# Nanobody substitutions at the interface with a BON domain-containing protein

The target was a bacterial BON domain-containing protein.

Target sequence: MAADVEVRRMVLREIGKRHIDTSRLDVQVFHGVVYLRGTVSGMRGHDVDLKAEMEIIRRVLRQRPGVRDVVIDLIFR

Starting nanobody, numbered sequentially along the chain: QLQLVESGGGLVQPGGSLRLSCEASGFTIRDEIMFWYRQAPGKQRELVAFIDDEGEINYADSVKGRFTISRDNAKNTVYLQMNSLRPEDTAIYYCVTWGDIGPSARQYWGKGTPVTVSS

Structure prediction before any mutation:
Amino acid sequence: MAADVEVRRMVLREIGKRHIDTSRLDVQVFHGVVYLRGTVSGMRGHDVDLKAEMEIIRRVLRQRPGVRDVVIDLIFR
Amino acid sequence: QLQLVESGGGLVQPGGSLRLSCEASGFTIRDEIMFWYRQAPGKQRELVAFIDDEGEINYADSVKGRFTISRDNAKNTVYLQMNSLRPEDTAIYYCVTWGDIGPSARQYWGKGTPVTVSS
């Protein structure tokens, strides 16, 4: 629980570095598993493949302390 | 209750400067990730800058060298100093944070402060 809070904060920092619209993204961490749910969309001035971007994020997060797995359950718009 | 109130927007000539403020209540900004986003009419939102809880700062390429994000923990306020303003900086500017209360985190947005850069 306390460790999950610290993992969630780290996840928010990593996502915040990306040029994607996360206004409808929900981030939950439970027993070291990161759940990314909701909707992700593009951002002005950034020609990015949203699915590929989220896969990069998943790989980065998997390497961080306290992360056992990352589950992506997103709608991409 | 978590609230973000932006201020400091207005009309300014190209080359001018503005300082935006975002006063937070219901939480302490010291430990939070704080963002500035902007949205021009008919355009998608754009991340302008963020400052995280470890003090790491990031800027959109379009504003690097002209804009500076900072925070004043004593005033629970985040600032965006905007220098060398250009017409393309015209937008509504939003202060944003993650509402990290409970098992999930979602973004919370202020109501915005409009900035117009024109002759």

All structures and binding effects were predicted from computer models of the interface, and none was measured.

## Charged and polar contacts of the CDR loops

The predicted binding outcome for D31->L/D100->G, with the starting nanobody as the reference, was a large loss. In CDR1, D31 had formed a backbone hydrogen bond to target R9, and in CDR3, D100 had formed a salt bridge with target R8. The mutant could not be placed reliably. Removing two acids beside a basic helix was a plausible cause, although their effects were not separated.

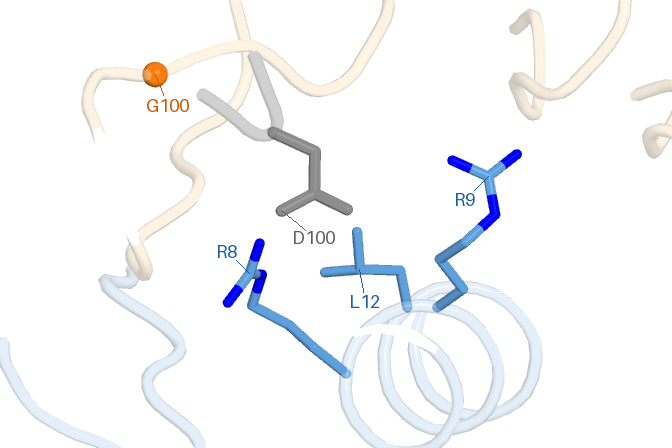
D100->G overlaid on the reference pose near target R8, R9 and L12, with the old side chain in gray, the new residue in orange and target residues in blue. The close-ups each come from a single predicted structure, whose polar contacts are dashed; the text goes by what most predictions agree on, which may be fewer bonds.

D53->E/Q107->A was evaluated for its effect on binding, and the prediction was unfavorable. D53 in CDR2 had bridged target R9 and R13, while Q107 in CDR3 had hydrogen-bonded to target T22 and S23. No dependable pose emerged. Alanine cannot make glutamine's side-chain bonds, and the longer acid may have fitted less well, so either substitution could have been responsible.

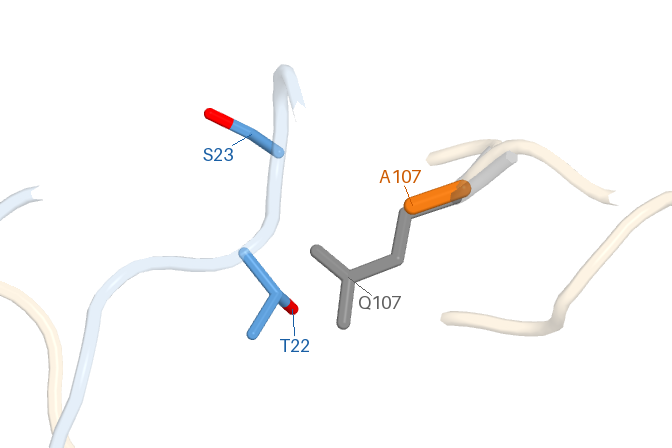
Q107->A beside target T22 and S23.

F50->H/E56->F/R106->S was predicted to reduce binding sharply. In the reference, CDR2 residue F50 lay against target G16 and K17, its neighbor E56 paired with that lysine, and CDR3 residue R106 paired with target D26. The mutant gave up two charges and a nonpolar ring together, and its binding geometry remained uncertain.

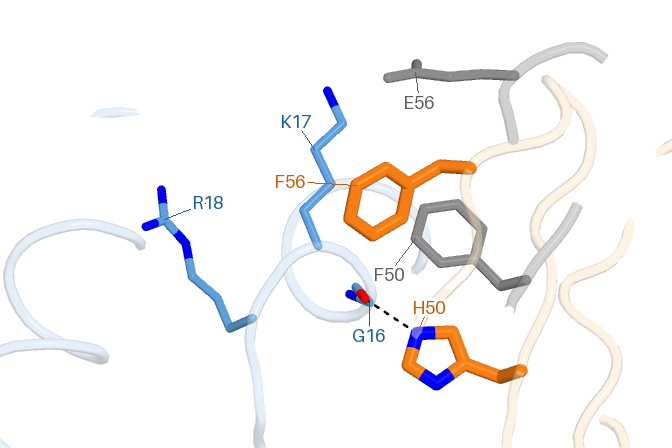
F50->H/E56->F beside target G16, K17 and R18.

When E56->D was modeled, the stability of the complex was essentially unaffected, and the reference was kept. The shorter CDR2 acid lost the salt bridge to target K17 and found no lasting replacement, suggesting that this ion pair contributed little.

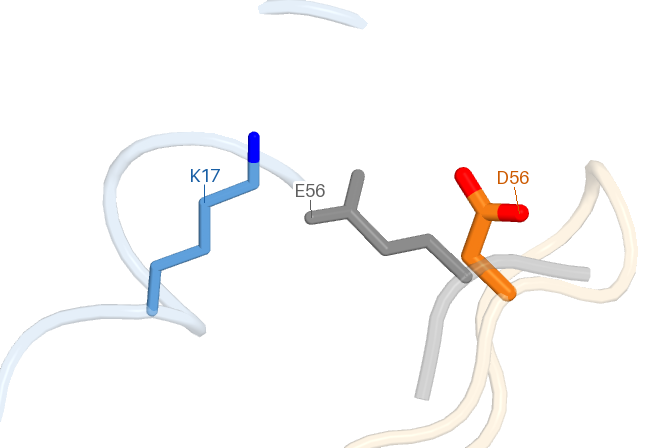
E56->D beside target K17.

For the D53->L mutant, the predicted strength of binding fell steeply. Leucine is close to aspartate in shape but cannot form its salt bridges with target R9 and R13. Although the model did not settle on a trustworthy pose, this single substitution pointed to a need for negative charge at this CDR2 position.

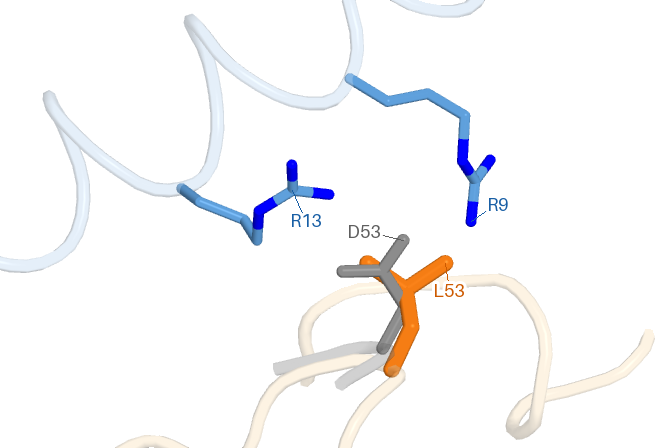
D53->L overlaid on the reference pose near target R9 and R13.

## CDR3 and the basic target helix

Relative to the reference, the computed outcome for D100->E was a gain in binding. Aspartate had paired only with target R8, whereas glutamate rested against R8 and formed salt bridges with both R8 and R9. The extra methylene probably let the CDR3 carboxylate reach both arginines. Framework R38 also came near the like-charged target R44. This mutant became the reference.

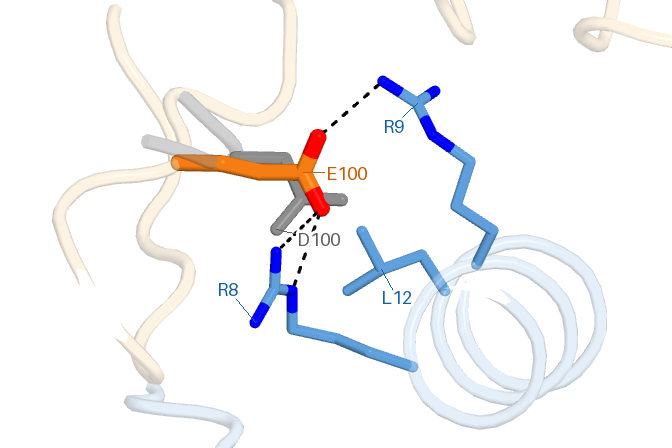
D100->E beside target R8, R9 and L12.

Evaluation of E54->R/S104->R gave a neutral prediction, and neither substitution was retained. In CDR2, R54 still touched target R13, but like charges now met where a salt bridge had been. In CDR3, R104 paired with target D26 and lay against target Q28, while binder R106 lost its own bridge to D26. The effects may have canceled, or each may have been small.

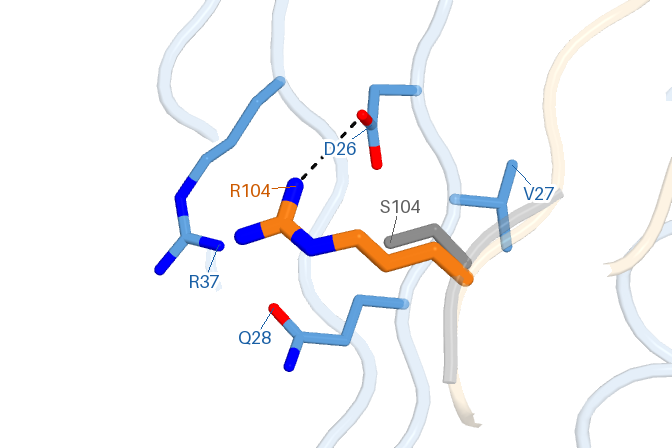
S104->R beside target D26, V27, Q28 and R37.

The prediction for I33->L/E100->D/G102->S was reduced binding. In CDR1, L33 preserved the packing against target L12 and R13. In CDR3, D100 no longer reached target R9, and S102 only grazed target R8, to which glycine had made a backbone hydrogen bond. Reversing the favorable D100->E substitution probably explained at least part of the decline.

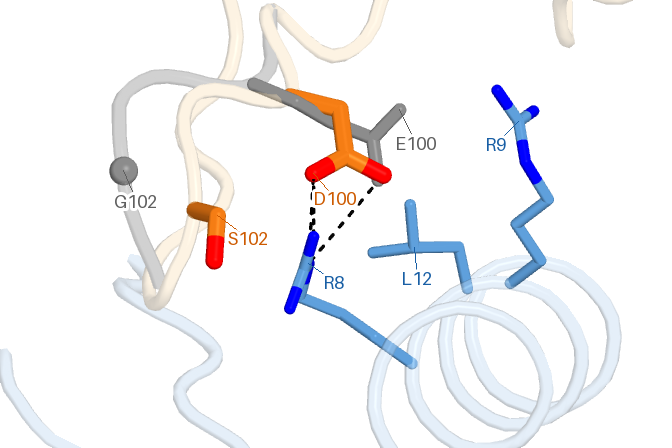
E100->D/G102->S beside target R8, R9 and L12.

When W98->L/E100->D/G102->Y was modeled, the complex was strongly destabilized. W98 had covered a hydrophobic patch formed by target L12, I15 and V27, while E100 and G102 had engaged target R8. With no credible pose, the new contacts were unknown. A smaller hydrophobe, a shorter acid and the loss of a flexible glycine could each have loosened CDR3.

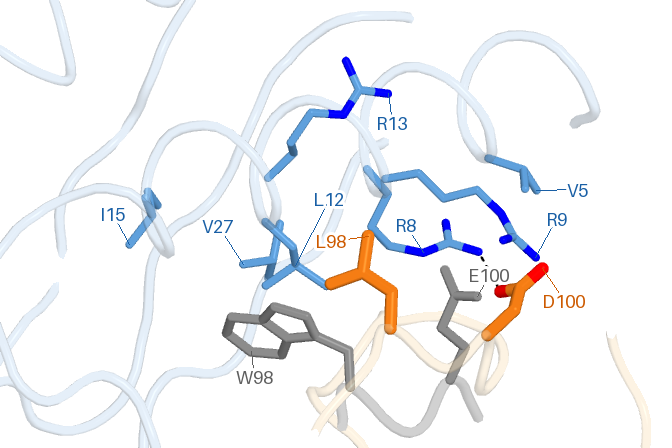
W98->L/E100->D near target R8, R9, L12, I15 and V27.

For F50->E/G102->Y, the expected strength of binding diminished. E50 in CDR2 stayed against target G16 but lost the packing on K17, and made no salt bridge with that lysine despite its opposite charge. Y102 in CDR3 touched target M1 instead of bonding through its backbone to target R8. The new contact apparently did not compensate for those lost.

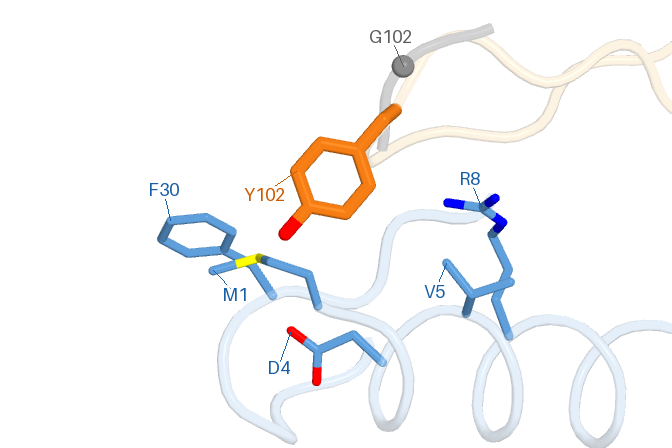
G102->Y near target M1, D4, V5, R8 and F30.

## CDR1 and CDR2 along the target helix

The predicted outcome for E56->D, now compared with the reference carrying E100, was no appreciable change, and the substitution was not kept. Here E56 only brushed target K17, and D56 had no persistent partner. The result again suggested that the length of this CDR2 acid mattered little.

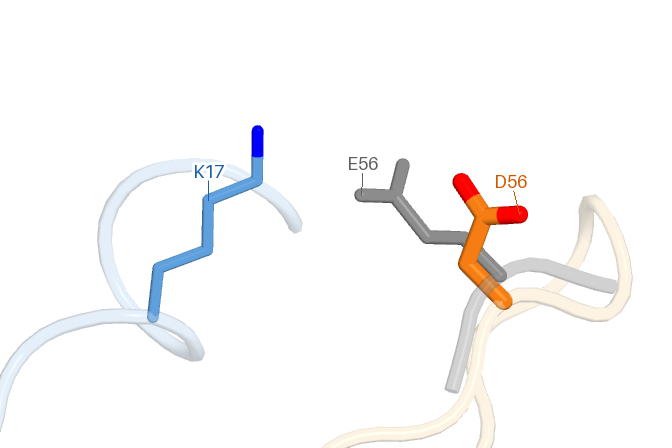
E56->D near target K17.

I29->V/I33->Q/E54->I was assessed for its effect on binding, and the prediction was favorable. In CDR1, position 29 had no stable target contact before or after, whereas Q33 kept the packing on target L12 and R13 and added a hydrogen bond to the L12 backbone. In CDR2, I54 gave up a salt bridge but remained against target R13. The new hydrogen bond was a plausible contributor, though no mutant isolated it. All three substitutions entered the reference.

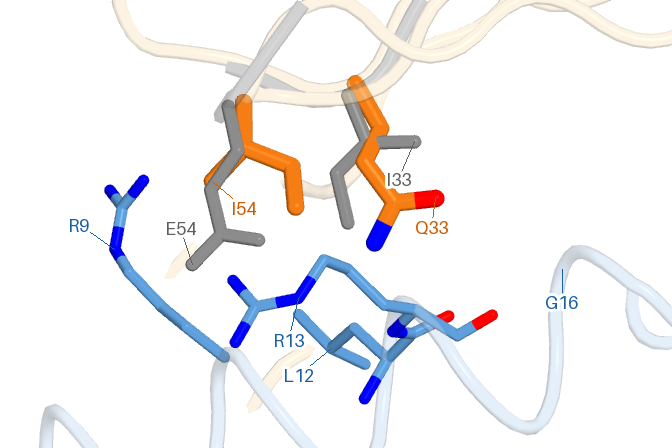
I33->Q/E54->I beside target R9, L12, R13 and G16.

D52->S/G99->Y was predicted to enhance binding, and both substitutions were carried forward. S52 in CDR2 rested on target R13 as aspartate had, and position 99 in CDR3 still lacked a consistent partner, so the direct contacts did not explain the gain. Elsewhere, binder Q33 exchanged its bond to the target L12 backbone for bonds to the backbones of R9 and R13, and framework Q44 bonded to the backbone of target G42. Although binder F50 and E100 lost some packing, the loops may have seated better overall.

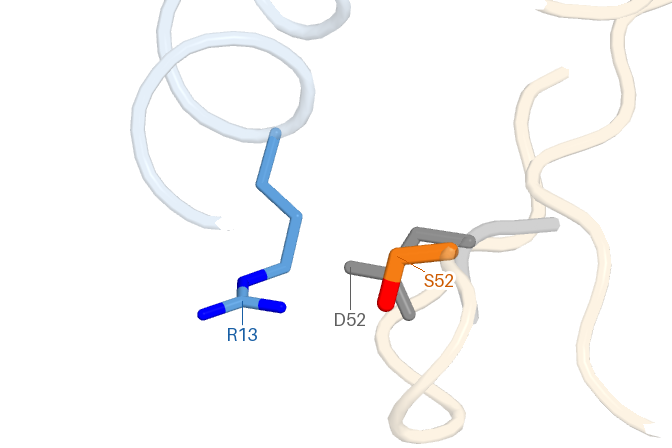
D52->S beside target R13.

## CDR3 at the target strand

Modeling S104->W gave a less stable complex than the reference. Serine had made only glancing contact with target R8 and strand residues D26, V27 and Q28. Tryptophan lay against D26 and Q28, so the added packing brought no net benefit, and the contacts offered no clear reason for the loss.

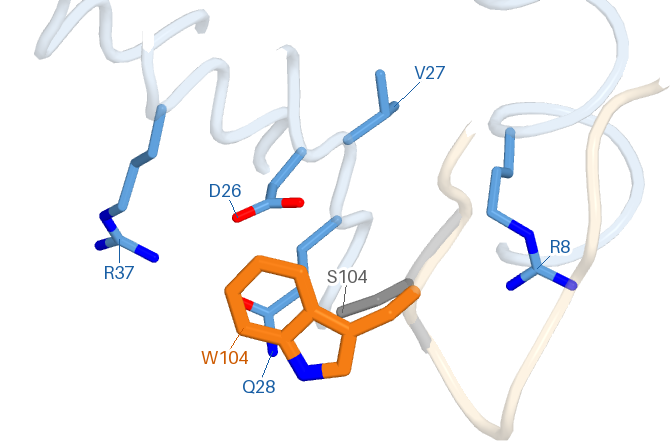
S104->W near target R8, D26, V27, Q28 and R37.

For S104->E/R106->K, the computed strength of binding decreased. E104 touched target Q28 but placed a negative charge near target D26. K106 stayed against D26 without arginine's salt bridge, and binder P103 lost its backbone hydrogen bond to target R8. Poorer charge matching around D26 was a likely cause, to which either substitution could have contributed.

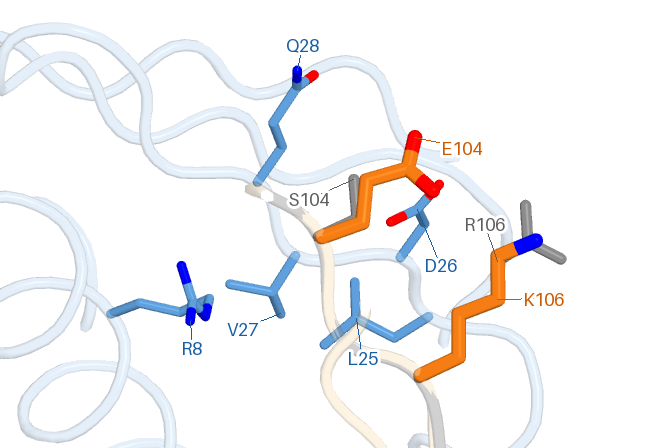
S104->E/R106->K near target R8, L25, D26, V27 and Q28.

Against the reference, the modeled outcome for A105->R was a large loss of binding. Arginine retained alanine's contact with target L12 and its main-chain hydrogen bond to target V27, but pressed a positive charge against target R8. Binder E100 lost its salt bridge to R8, and framework R45 lost a main-chain bond to target R44. The site appeared poorly suited to a long, basic side chain.

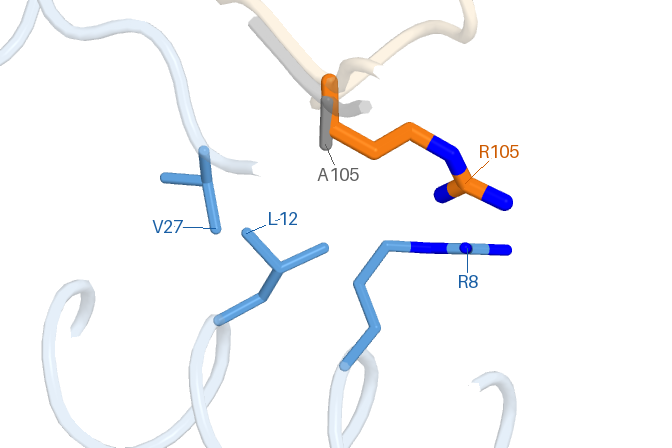
A105->R beside target R8, L12 and V27.

## The helix face and adjoining strand

W98->F was evaluated, and its predicted effect on binding was unfavorable. The CDR3 tryptophan had contacted target L12, I15 and V27 and hydrogen-bonded to the L12 backbone. Phenylalanine kept only the packing on L12, and binder Q33 and Q44 each lost a hydrogen bond to the target backbone. Aromatic character alone seemed insufficient without the indole's larger surface and NH donor.

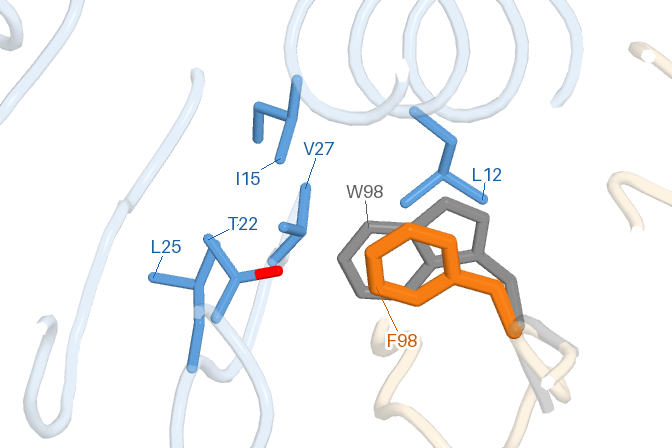
W98->F near target L12, I15, T22, L25 and V27.

D53->M/R106->T was predicted to weaken binding severely. M53 in CDR2 merely skimmed target R9 and R13, and T106 in CDR3 scarcely reached target L25 and D26, so the salt bridges at both sites disappeared. Binder Q33 also lost its hydrogen bonds to the helix. The result agreed with D53->L, but left the share due to R106->T unresolved.

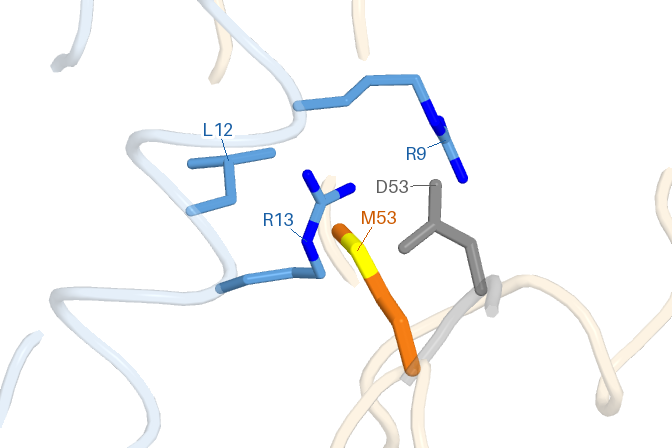
D53->M beside target R9, L12 and R13.

When F35->Y/N58->T/S104->Q was modeled, the complex was destabilized. Y35 in CDR1 still lay on target G16, T58 in CDR2 remained at the fringe of target K17 and H19, and Q104 in CDR3 gained packing on target Q28. Elsewhere, binder W98 lost contact with target I15, and binder Q33 lost its bond to the target R13 backbone. The penalty may therefore have been indirect and could not be assigned to one substitution.

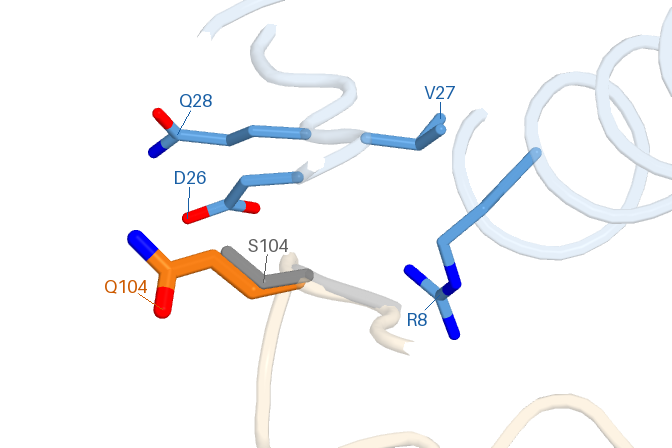
S104->Q near target R8, D26, V27 and Q28.

## The interface as a whole

The best design of the series carried I29->V/I33->Q/D52->S/E54->I/G99->Y/D100->E. Its interface was modeled with confidence, and it was predicted to bind far better than the starting nanobody.

Final sequence: QLQLVESGGGLVQPGGSLRLSCEASGFTVRDEQMFWYRQAPGKQRELVAFISDIGEINYADSVKGRFTISRDNAKNTVYLQMNSLRPEDTAIYYCVTWYEIGPSARQYWGKGTPVTVSS

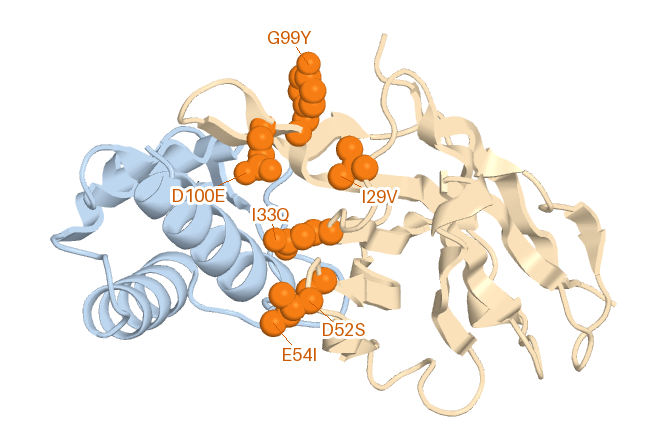
The final complex, with the target in pale blue, the nanobody in pale orange and side chains that differ from the start as orange spheres.

Along the target helix, the predictions favored acids that each reached two arginines: binder D53 for target R9 and R13, and binder E100 for target R8 and R9. They also favored tryptophan at binder position 98, over target L12, I15 and V27. Binder Q33 combined packing with hydrogen bonds to the helix backbone, although its benefit was never isolated. Acids were not needed everywhere, since those at binder positions 52 and 54 were replaced in improved mutants and the E56 salt bridge appeared dispensable.

Along the target strand and adjacent loop, the favored binder had small residues at 104 and 105, R106 facing target D26, and Q107 facing target T22 and S23. It also kept F50 and G102 at the helix, though the evidence for positions 50, 102, 106 and 107 came only from combined substitutions. Framework Y37, Q44, R45 and L47 contacted the target loop from G42 to R44 and were never varied.

The predictions argued against a nonpolar residue at binder position 53, a smaller side chain at 98, a shorter one at 100, tryptophan at 104 and arginine at 105.